# Building a Minibinder Against a Glutaredoxin Domain, Mutation by Mutation

The target is a glutaredoxin domain-containing protein from leotiomyceta.

Target sequence: MTVPKNKDDAPKEKEQAPETDDHAEAKDELNAILKRAPIIVFSKSYCPFSAKAKSILLKKYSIVPEPYVVELDHHKLGRALQSVLGESTGRRTVPNVLVNGKSIGGGDDVSALDQEDQLASTLKNLGGKWIQEVTRKNQEE

Starting binder, a 65-residue minibinder: QQEEENEDELLSEEAYEDLNEIVEERFSPAEQRRFHRRLLRYARRYGLGMTARTFRRLYRMVLSQ

Predicted starting complex, target first:
Amino acid sequence: MTVPKNKDDAPKEKEQAPETDDHAEAKDELNAILKRAPIIVFSKSYCPFSAKAKSILLKKYSIVPEPYVVELDHHKLGRALQSVLGESTGRRTVPNVLVNGKSIGGGDDVSALDQEDQLASTLKNLGGKWIQEVTRKNQEE
Amino acid sequence: QQEEENEDELLSEEAYEDLNEIVEERFSPAEQRRFHRRLLRYARRYGLGMTARTFRRLYRMVLSQ
């Protein structure tokens, strides 16, 4: 004799749950942020690794459209955004650099791509038609 | 765990964030502002590199206030 499957039972969700309306609001905000530019840098203003990523992407390279920076420590939804980013990208730390919504990593990852001369090609490949220009500006050392 | 912890090596991003979570957990907002101000002063004076030794030194400076 087999056990009846679905009786008057609604399936139950599993683990986890977000705990606040801030989480749902952060998902909407993330979607809005992602529309601002092909390259988004999630950052904290005091973080040296965020500073490294921003220096490379905004000063060492000429990128059009310009990368859009979100300073999570100044954003009212900053903690919730960071949590949503951890869920959606697998990276909960800053900096978190997204190209067309896909994370390419943090400051160390951007630096490695730059040192290997792979940053421009990586950005263009992921950013597609939305990216108009990626060139390295000046050689200073 | 498996990786050797060396106070004189530059912090990885993950190691920095782990340490920063301790700051956020244990410091009041005022203490956090003092810590971040010292961190920014350090970065401006010595560049962007930071070791575990330096991070912990800054942490202790805030505790002693």
């Amino acid at each position: 004799m087999t056990v009846p499957k679905n009786k008057d039972d609604a399936p139950k969700e599993k683990e986890q749950a977000p705990e606040t309306d801030d989480h749902a609001e952060a998902k909407d905000e993330l979607n809005a942020i992602l529309k601002r530019a092909p390259i988004i840098v999630f950052s904290k203003s005091y973080c040296p690794f965020s500073a490294k990523a921003k220096s490379i992407l905004l000063k060492k390279y000429s990128i059009v459209p310009e990368p859009y920076v979100v300073e999570l420590d100044h954003h009212k939804l900053g903690r919730a955004l960071q949590s949503v980013l951890g869920e959606s990208t697998g990276r909960r730390t800053v900096p978190n650099v997204l190209v067309n919504g896909k994370s390419i990593g943090g400051g160390d990852d951007v630096s490695a791509l730059d040192q290997e001369d792979q940053l421009a090609s990586t950005l263009k490949n992921l950013g597609g038609k939305w990216i108009q220009e990626v060139t390295r500006k000046n050689q200073e050392e | 765990q498996q990786e050797e912890e060396n106070e004189d090596e530059l912090l990885s991003e993950e190691a920095y964030e782990d340490l920063n979570e301790i700051v956020e957990e244990r410091f009041s907002p005022a203490e956090q502002r003092r810590f971040h101000r010292r961190l920014l002063r350090y970065a401006r004076r010595y560049g962007l590199g930071m070791t575990a030794r330096t991070f912990r030194r800054l942490y202790r400076m805030v505790l002693s206030q």

Every structure and every outcome below was computed, not measured, so nothing here has been confirmed by experiment.

## 1. E17M

The first mutant replaced Glu17, in the binder's second helix, with methionine. It scored about level with the running best, so the mutation was predicted to be tolerated but was not carried forward. Glu17 had formed a salt bridge with the target's Lys44 and rested against its Thr93. Met17 kept Thr93 and added Val94. The binder also moved: Glu21 and Glu24 lost salt bridges to the target's Arg92 and Lys44, while Glu13 gained a backbone hydrogen bond to Asp108 and the binder's Leu48 reached Ala51. Greasy contact probably made up for the lost charge pairing.

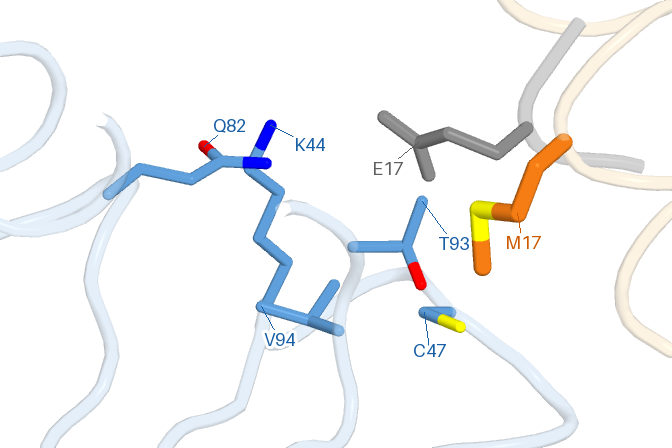
Close-up of E17M, with the old side chain in gray, the new one in orange and target residues, including Lys44, Thr93 and Val94, in blue. Dashes in these pictures mark polar contacts in a single prediction; the text counts only contacts that most of the models share.

## 2. E13Q and Y16I

This mutant changed two neighbors on helix 2, Glu13 to glutamine and Tyr16 to isoleucine. It scored below the running best and was dropped. Glu13 had touched the target's Phe49, Gly106, Gly107 and Asp108, and its side chain hydrogen-bonded to the backbone of Gly107 and Asp108, despite sitting near Asp108's like charge. Tyr16 had lain against Pro48 and Phe49. The mutant's predicted placement was too uncertain to read new contacts. One mutation removed a charge and the other an aromatic ring; either loss could have mattered, and the pair cannot separate them.

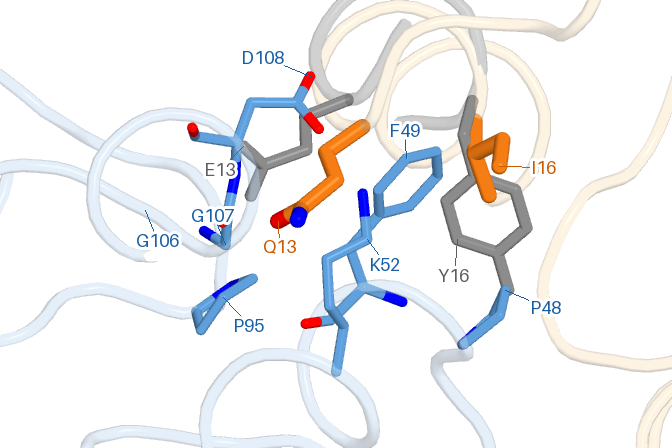
Close-up of E13Q and Y16I, laid onto the earlier design's pose, near the target's Pro48, Phe49, Gly107 and Asp108.

## 3. E13W and L40H

Here Glu13 became tryptophan and Leu40, on the binder's third helix, became histidine. Predicted affinity was lower than the running best's, and neither mutation was kept. Glu13 still had the glycine and Asp108 contacts described above, while Leu40 had sat against the target's Tyr46. Again the model settled on no reliable placement. Tryptophan is large and uncharged, so it probably could not replace a compact acid among those backbone groups. Histidine is more polar than leucine, which may have hurt too, but the two effects remain tangled.

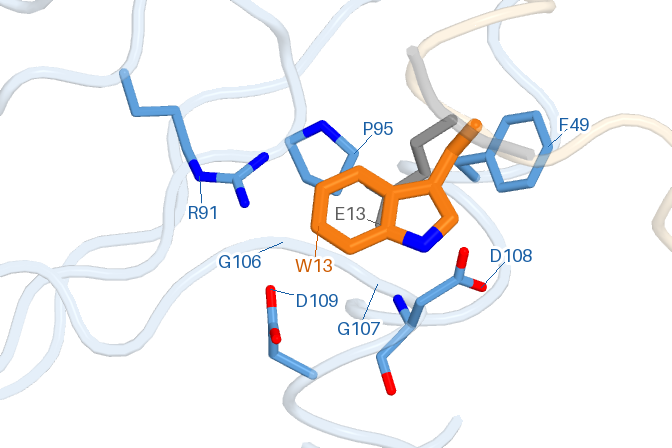
Close-up of E13W, laid onto the earlier design's pose, near the target's Phe49, Arg91, Gly107 and Asp108.

## 4. E13Y

This mutant tested position 13 by itself, with tyrosine in place of glutamate. The mutation was predicted to be damaging, and the running best stayed unchanged. With no second mutation to share the blame, the drop belongs to this substitution. Tyrosine has a polar hydroxyl, but it is bulkier than glutamate and lacks the negative charge. That difference likely explains the loss, although the mutant's own contacts could not be read with confidence.

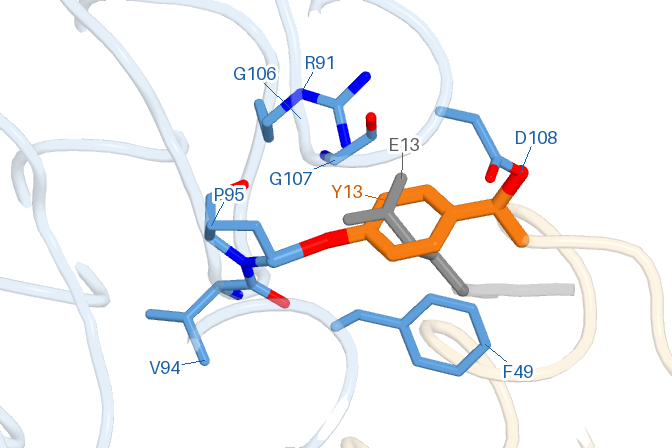
Close-up of E13Y, near the target's Phe49, Arg91, Gly107 and Asp108.

## 5. L10P and A43L

Two distant positions changed in this mutant: Leu10, in a loop, became proline, and Ala43, on helix 3, became leucine. It scored above the running best and replaced it, so both mutations were carried forward. Position 10 had no lasting contact with the target before or after. Ala43 had none either, but Leu43 settled against the target's Pro48, and the whole binder shifted. A larger hydrophobic side chain meeting a proline is a plausible source of the gain, though L10P was never tested apart from it.

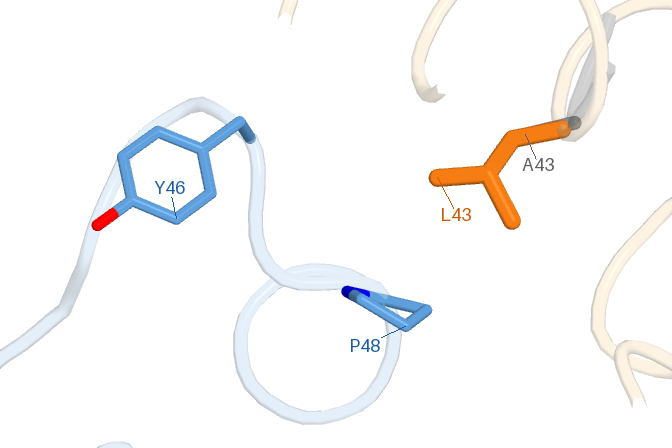
Close-up of A43L, with the old binder laid onto the new pose, near the target's Tyr46 and Pro48.

## 6. E13R and L40F

This mutant put arginine at position 13 and phenylalanine at position 40. It scored below the running best and was set aside. In the running best, Glu13 now also formed a salt bridge with the target's Arg91, alongside its hydrogen bonds to the backbone of Gly107 and Asp108. Leu40 still touched Tyr46. The mutant gave no dependable pose. Arginine reverses the charge and would probably repel Arg91, but L40F changed at the same time, so its share is unknown.

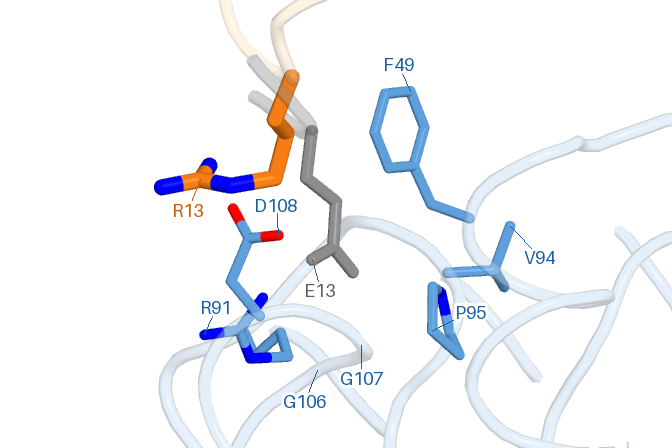
Close-up of E13R, near the target's Phe49, Arg91, Gly107 and Asp108.

## 7. E24W

Glu24, further along helix 2, was replaced with tryptophan. Predicted affinity was lower, and the mutation was not kept. Glu24 had paired with the target's Lys44 and hydrogen-bonded to Tyr46. Trp24 instead spread over Lys44, Asp73, Gly78 and Arg79, with a backbone hydrogen bond to Arg79, as the binder shifted. The binder's Asn20 lost its hydrogen bond to Tyr46. The mutant therefore gained surface contact yet fared worse, perhaps because an uncharged ring could not replace the salt bridge to Lys44.

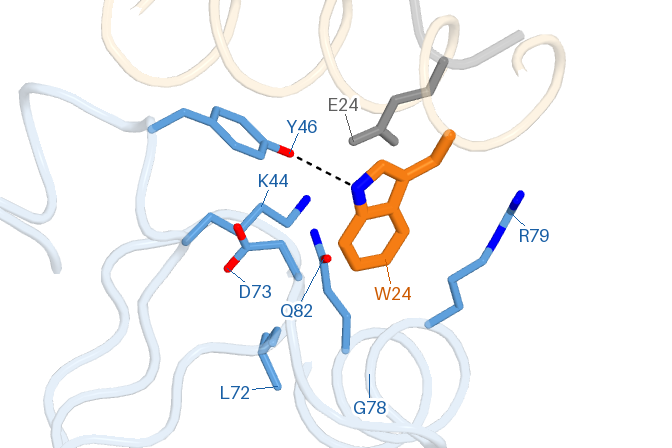
Close-up of E24W, near the target's Lys44, Tyr46, Asp73, Gly78 and Arg79.

## 8. E13T

Position 13 changed alone once more, this time to threonine. The mutant scored far below the running best, and glutamate stayed. Threonine is polar and small, so bulk is not the problem here. It is, however, shorter than glutamate and uncharged, so it could not form the salt bridge with the target's Arg91 and probably reached the Gly107 and Asp108 backbone poorly. The prediction was too unsettled to show what it touched instead.

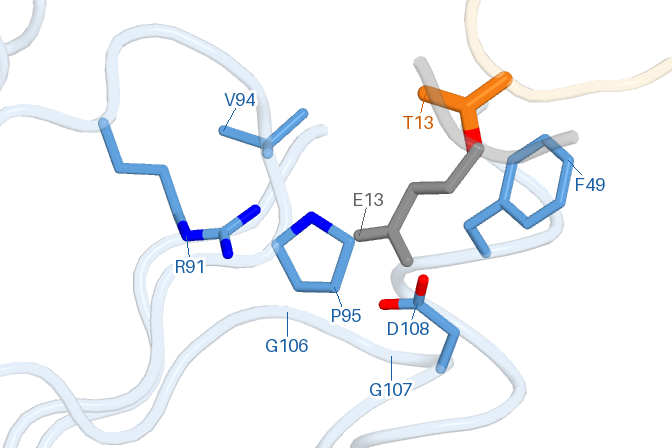
Close-up of E13T, near the target's Phe49, Arg91, Gly107 and Asp108.

## 9. N20F

Asn20, on helix 2, became phenylalanine. This was predicted to be damaging, and the running best held its place. Asn20 had made a hydrogen bond to the target's Tyr46, which phenylalanine's side chain cannot make. The new contacts were not predicted reliably, so the cause is open; the bulk of a rigid aromatic ring at this spot is one reasonable suspect.

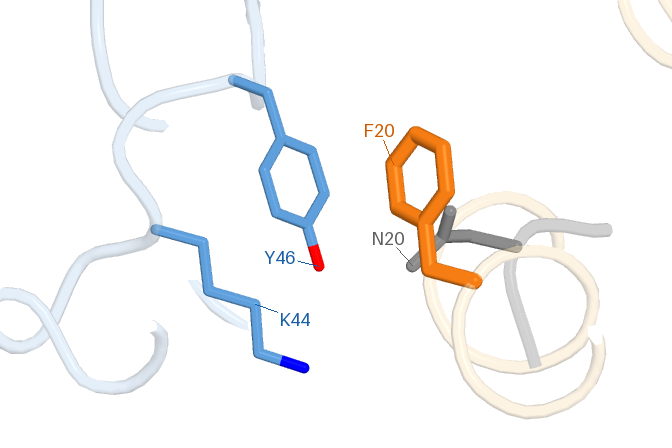
Close-up of N20F, near the target's Lys44 and Tyr46.

## 10. E24V

Valine replaced Glu24 in this mutant. Predicted affinity was much lower, and the mutation was rejected. Valine offers neither a charge for the target's Lys44 nor a polar side-chain group for Tyr46, the two partners Glu24 had. Losing both is the likeliest reading, although no trustworthy pose was available to confirm what the mutant did at the surface.

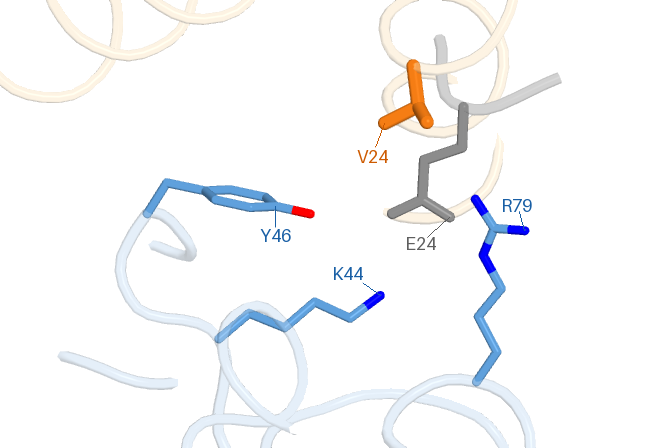
Close-up of E24V, near the target's Lys44, Tyr46 and Arg79.

## 11. E24P and L48A

This mutant combined proline at position 24 with alanine at position 48, in a binder loop. It scored far below the running best, which remained as it was. Glu24 had its usual partners, Lys44 and Tyr46, and the binder's Leu48 had rested on the target's Pro48. Proline disfavors the middle of a helix and carries no charge, while alanine offers less hydrophobic surface than leucine. Both changes could have contributed, and with no firm pose their shares cannot be divided.

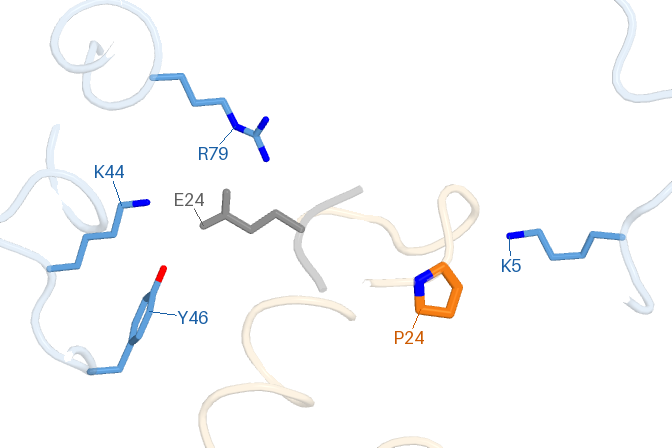
Close-up of E24P, laid onto the earlier design's pose, near the target's Lys44, Tyr46 and Arg79.

## 12. N20E

Asn20 was mutated again, now to glutamate. The mutant scored far above the running best and took its place. Locally this looks odd: the hydrogen bond to the target's Tyr46 disappeared, leaving Glu20 with only a glancing contact there. The visible gains lay elsewhere on helix 2, where Glu13 settled against Asp108 and Glu17 formed a salt bridge with Arg91. That new pairing of opposite charges may account for part of the improvement, but the contacts at position 20 itself do not explain it.

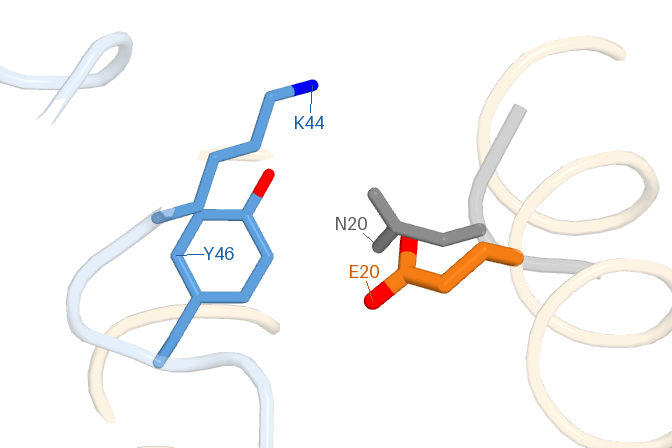
Close-up of N20E, near the target's Lys44 and Tyr46.

## 13. L43S and L48F

This mutant changed Leu43 to serine and Leu48 to phenylalanine. It scored below the running best, so both leucines stayed. Leu43 had covered the target's Pro48 and Ala51; Ser43 only grazed Pro48. Phe48 kept Lys52 and added Ala51. Meanwhile Glu17 gave up its salt bridge with Arg91 and its hydrogen bond to Thr93 for a hydrogen bond to Gln82. Serine's small, polar side chain probably suited the hydrophobic patch poorly, though L48F may also have played a part.

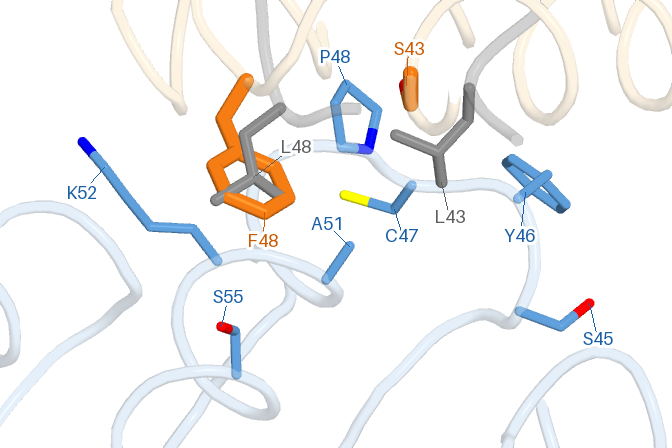
Close-up of L43S and L48F, near the target's Pro48, Ala51 and Lys52.

## 14. E20N and L39Y

Asparagine returned to position 20 here, while Leu39, on helix 3, became tyrosine. Predicted affinity was much lower, and neither mutation was adopted. Asn20 regained its hydrogen bond to the target's Tyr46, and Glu24 gained one too. Tyr39, however, left Tyr46 for Pro48, and Glu17 lost both Arg91 and Thr93. Extra hydrogen bonds to Tyr46 evidently did not compensate. Undoing N20E was probably costly, but the effect of L39Y was not isolated.

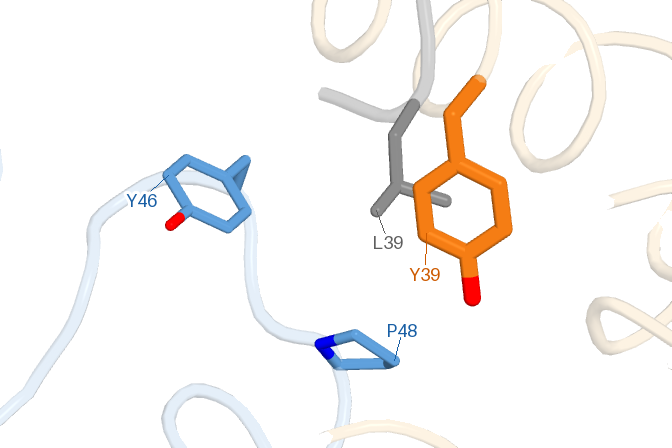
Close-up of L39Y, near the target's Tyr46 and Pro48.

## 15. E21R

Glu21, on helix 2, became arginine. The mutation was predicted to be advantageous, and this mutant became the running best. Glu21 had paired with the target's Arg92 in the starting design, but by this stage it held no lasting contact, and Arg21 made none either. The contacts therefore leave the gain unexplained.

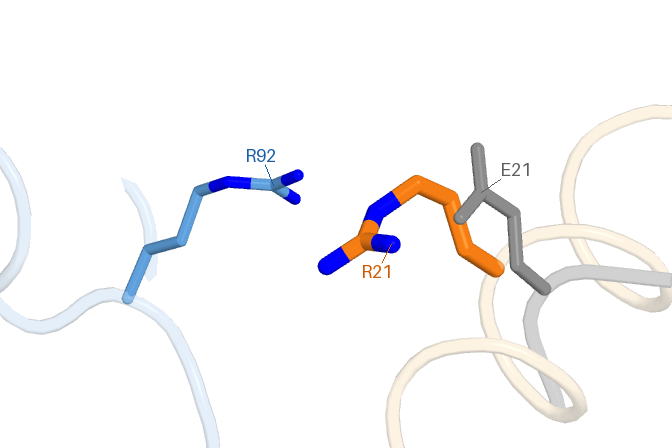
Close-up of E21R, near the target's Arg92.

## 16. Y16F and R21E

This mutant turned Tyr16 into phenylalanine and restored glutamate at position 21. It scored far below the running best and was discarded. Phe16 kept Cys47, Pro48 and Phe49 and even added Tyr46, while Glu20 also gained a hydrogen bond to Tyr46. Against that, Glu13 lost its backbone hydrogen bond to Asp108 and its packing there, and Glu17 exchanged Arg91 for Gln82. Reversing E21R probably cost something; losing tyrosine's hydroxyl may have added to it, but that was not tested separately.

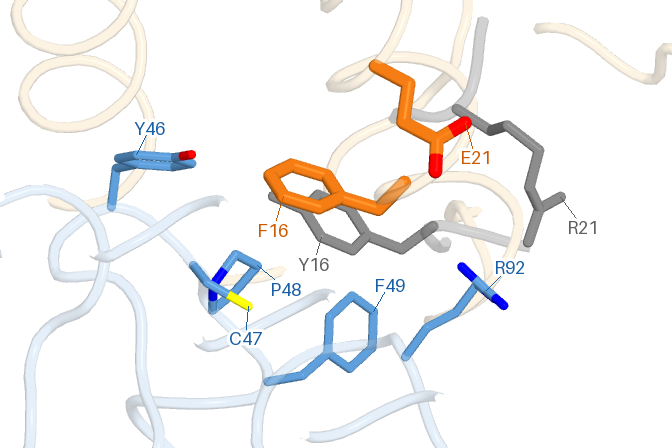
Close-up of Y16F and R21E, near the target's Tyr46, Pro48, Phe49 and Arg92.

## 17. D18R and E20M

Two helix 2 positions changed together, Asp18 to arginine and Glu20 to methionine. The mutant scored above the running best and replaced it. Arg18 made no lasting contact, and Met20, like Glu20, only brushed the target's Tyr46. Elsewhere, His36 gained a hydrogen bond to Tyr46, and Leu43 reached Ala51 again. These small additions fit the gain without proving its cause, and neither mutation can claim it alone.

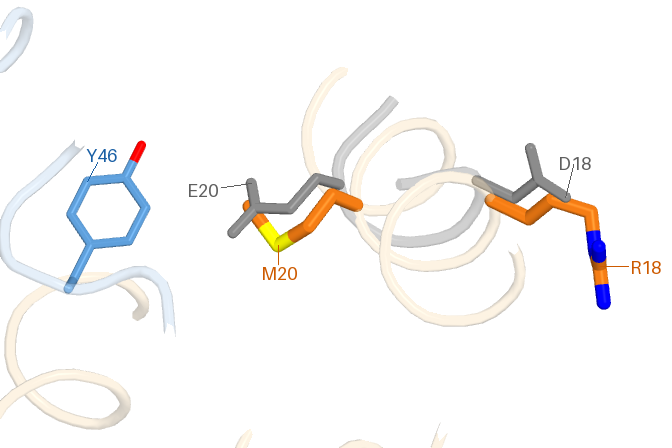
Close-up of D18R and E20M, near the target's Tyr46.

## The overall best design

The last running best was also the best overall, with predicted affinity far higher than the starting design's. It carries L10P, D18R, N20M, E21R and A43L.

Final binder: QQEEENEDEPLSEEAYERLMRIVEERFSPAEQRRFHRRLLRYLRRYGLGMTARTFRRLYRMVLSQ

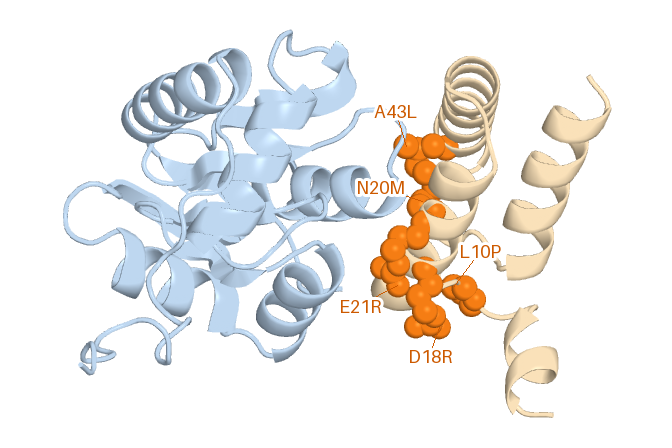
The whole final complex, with the target in pale blue, the binder in pale orange and the side chains that differ from the start as orange spheres.

## What this target wants from a binder

The predictions favor an acid at position 13 above all. Glu13 meets the target's Arg91 and the backbone of Gly107 and Asp108, and all five replacements scored lower, two of them as single mutations. Large aromatics, threonine and a positive charge are best avoided there.

Glu17 is a subtler case. Methionine was tolerated early on, but in later designs the salt bridge to Arg91 appeared with a large gain and was missing from three mutants that fared worse. Keeping the acid is the safer choice.

Around Pro48 and Ala51, the predictions favor hydrophobic side chains: leucine at 43 and probably at 48, although those tests were paired. Tyr16 also belongs here, and its replacements came only in combinations. Leu39, Leu40 and His36 surround the target's Tyr46. The leucines are best left alone, with the same doubt, and His36 was never varied.

Position 20 accepted glutamate and, alongside D18R, methionine, but not phenylalanine; a hydrogen bond to Tyr46 was not needed. Replacing Glu24 was costly each time, yet it holds no lasting contact in the final design, so its present importance is uncertain. Finally, E21R helped without touching the target, a reminder that contacts alone do not explain every prediction.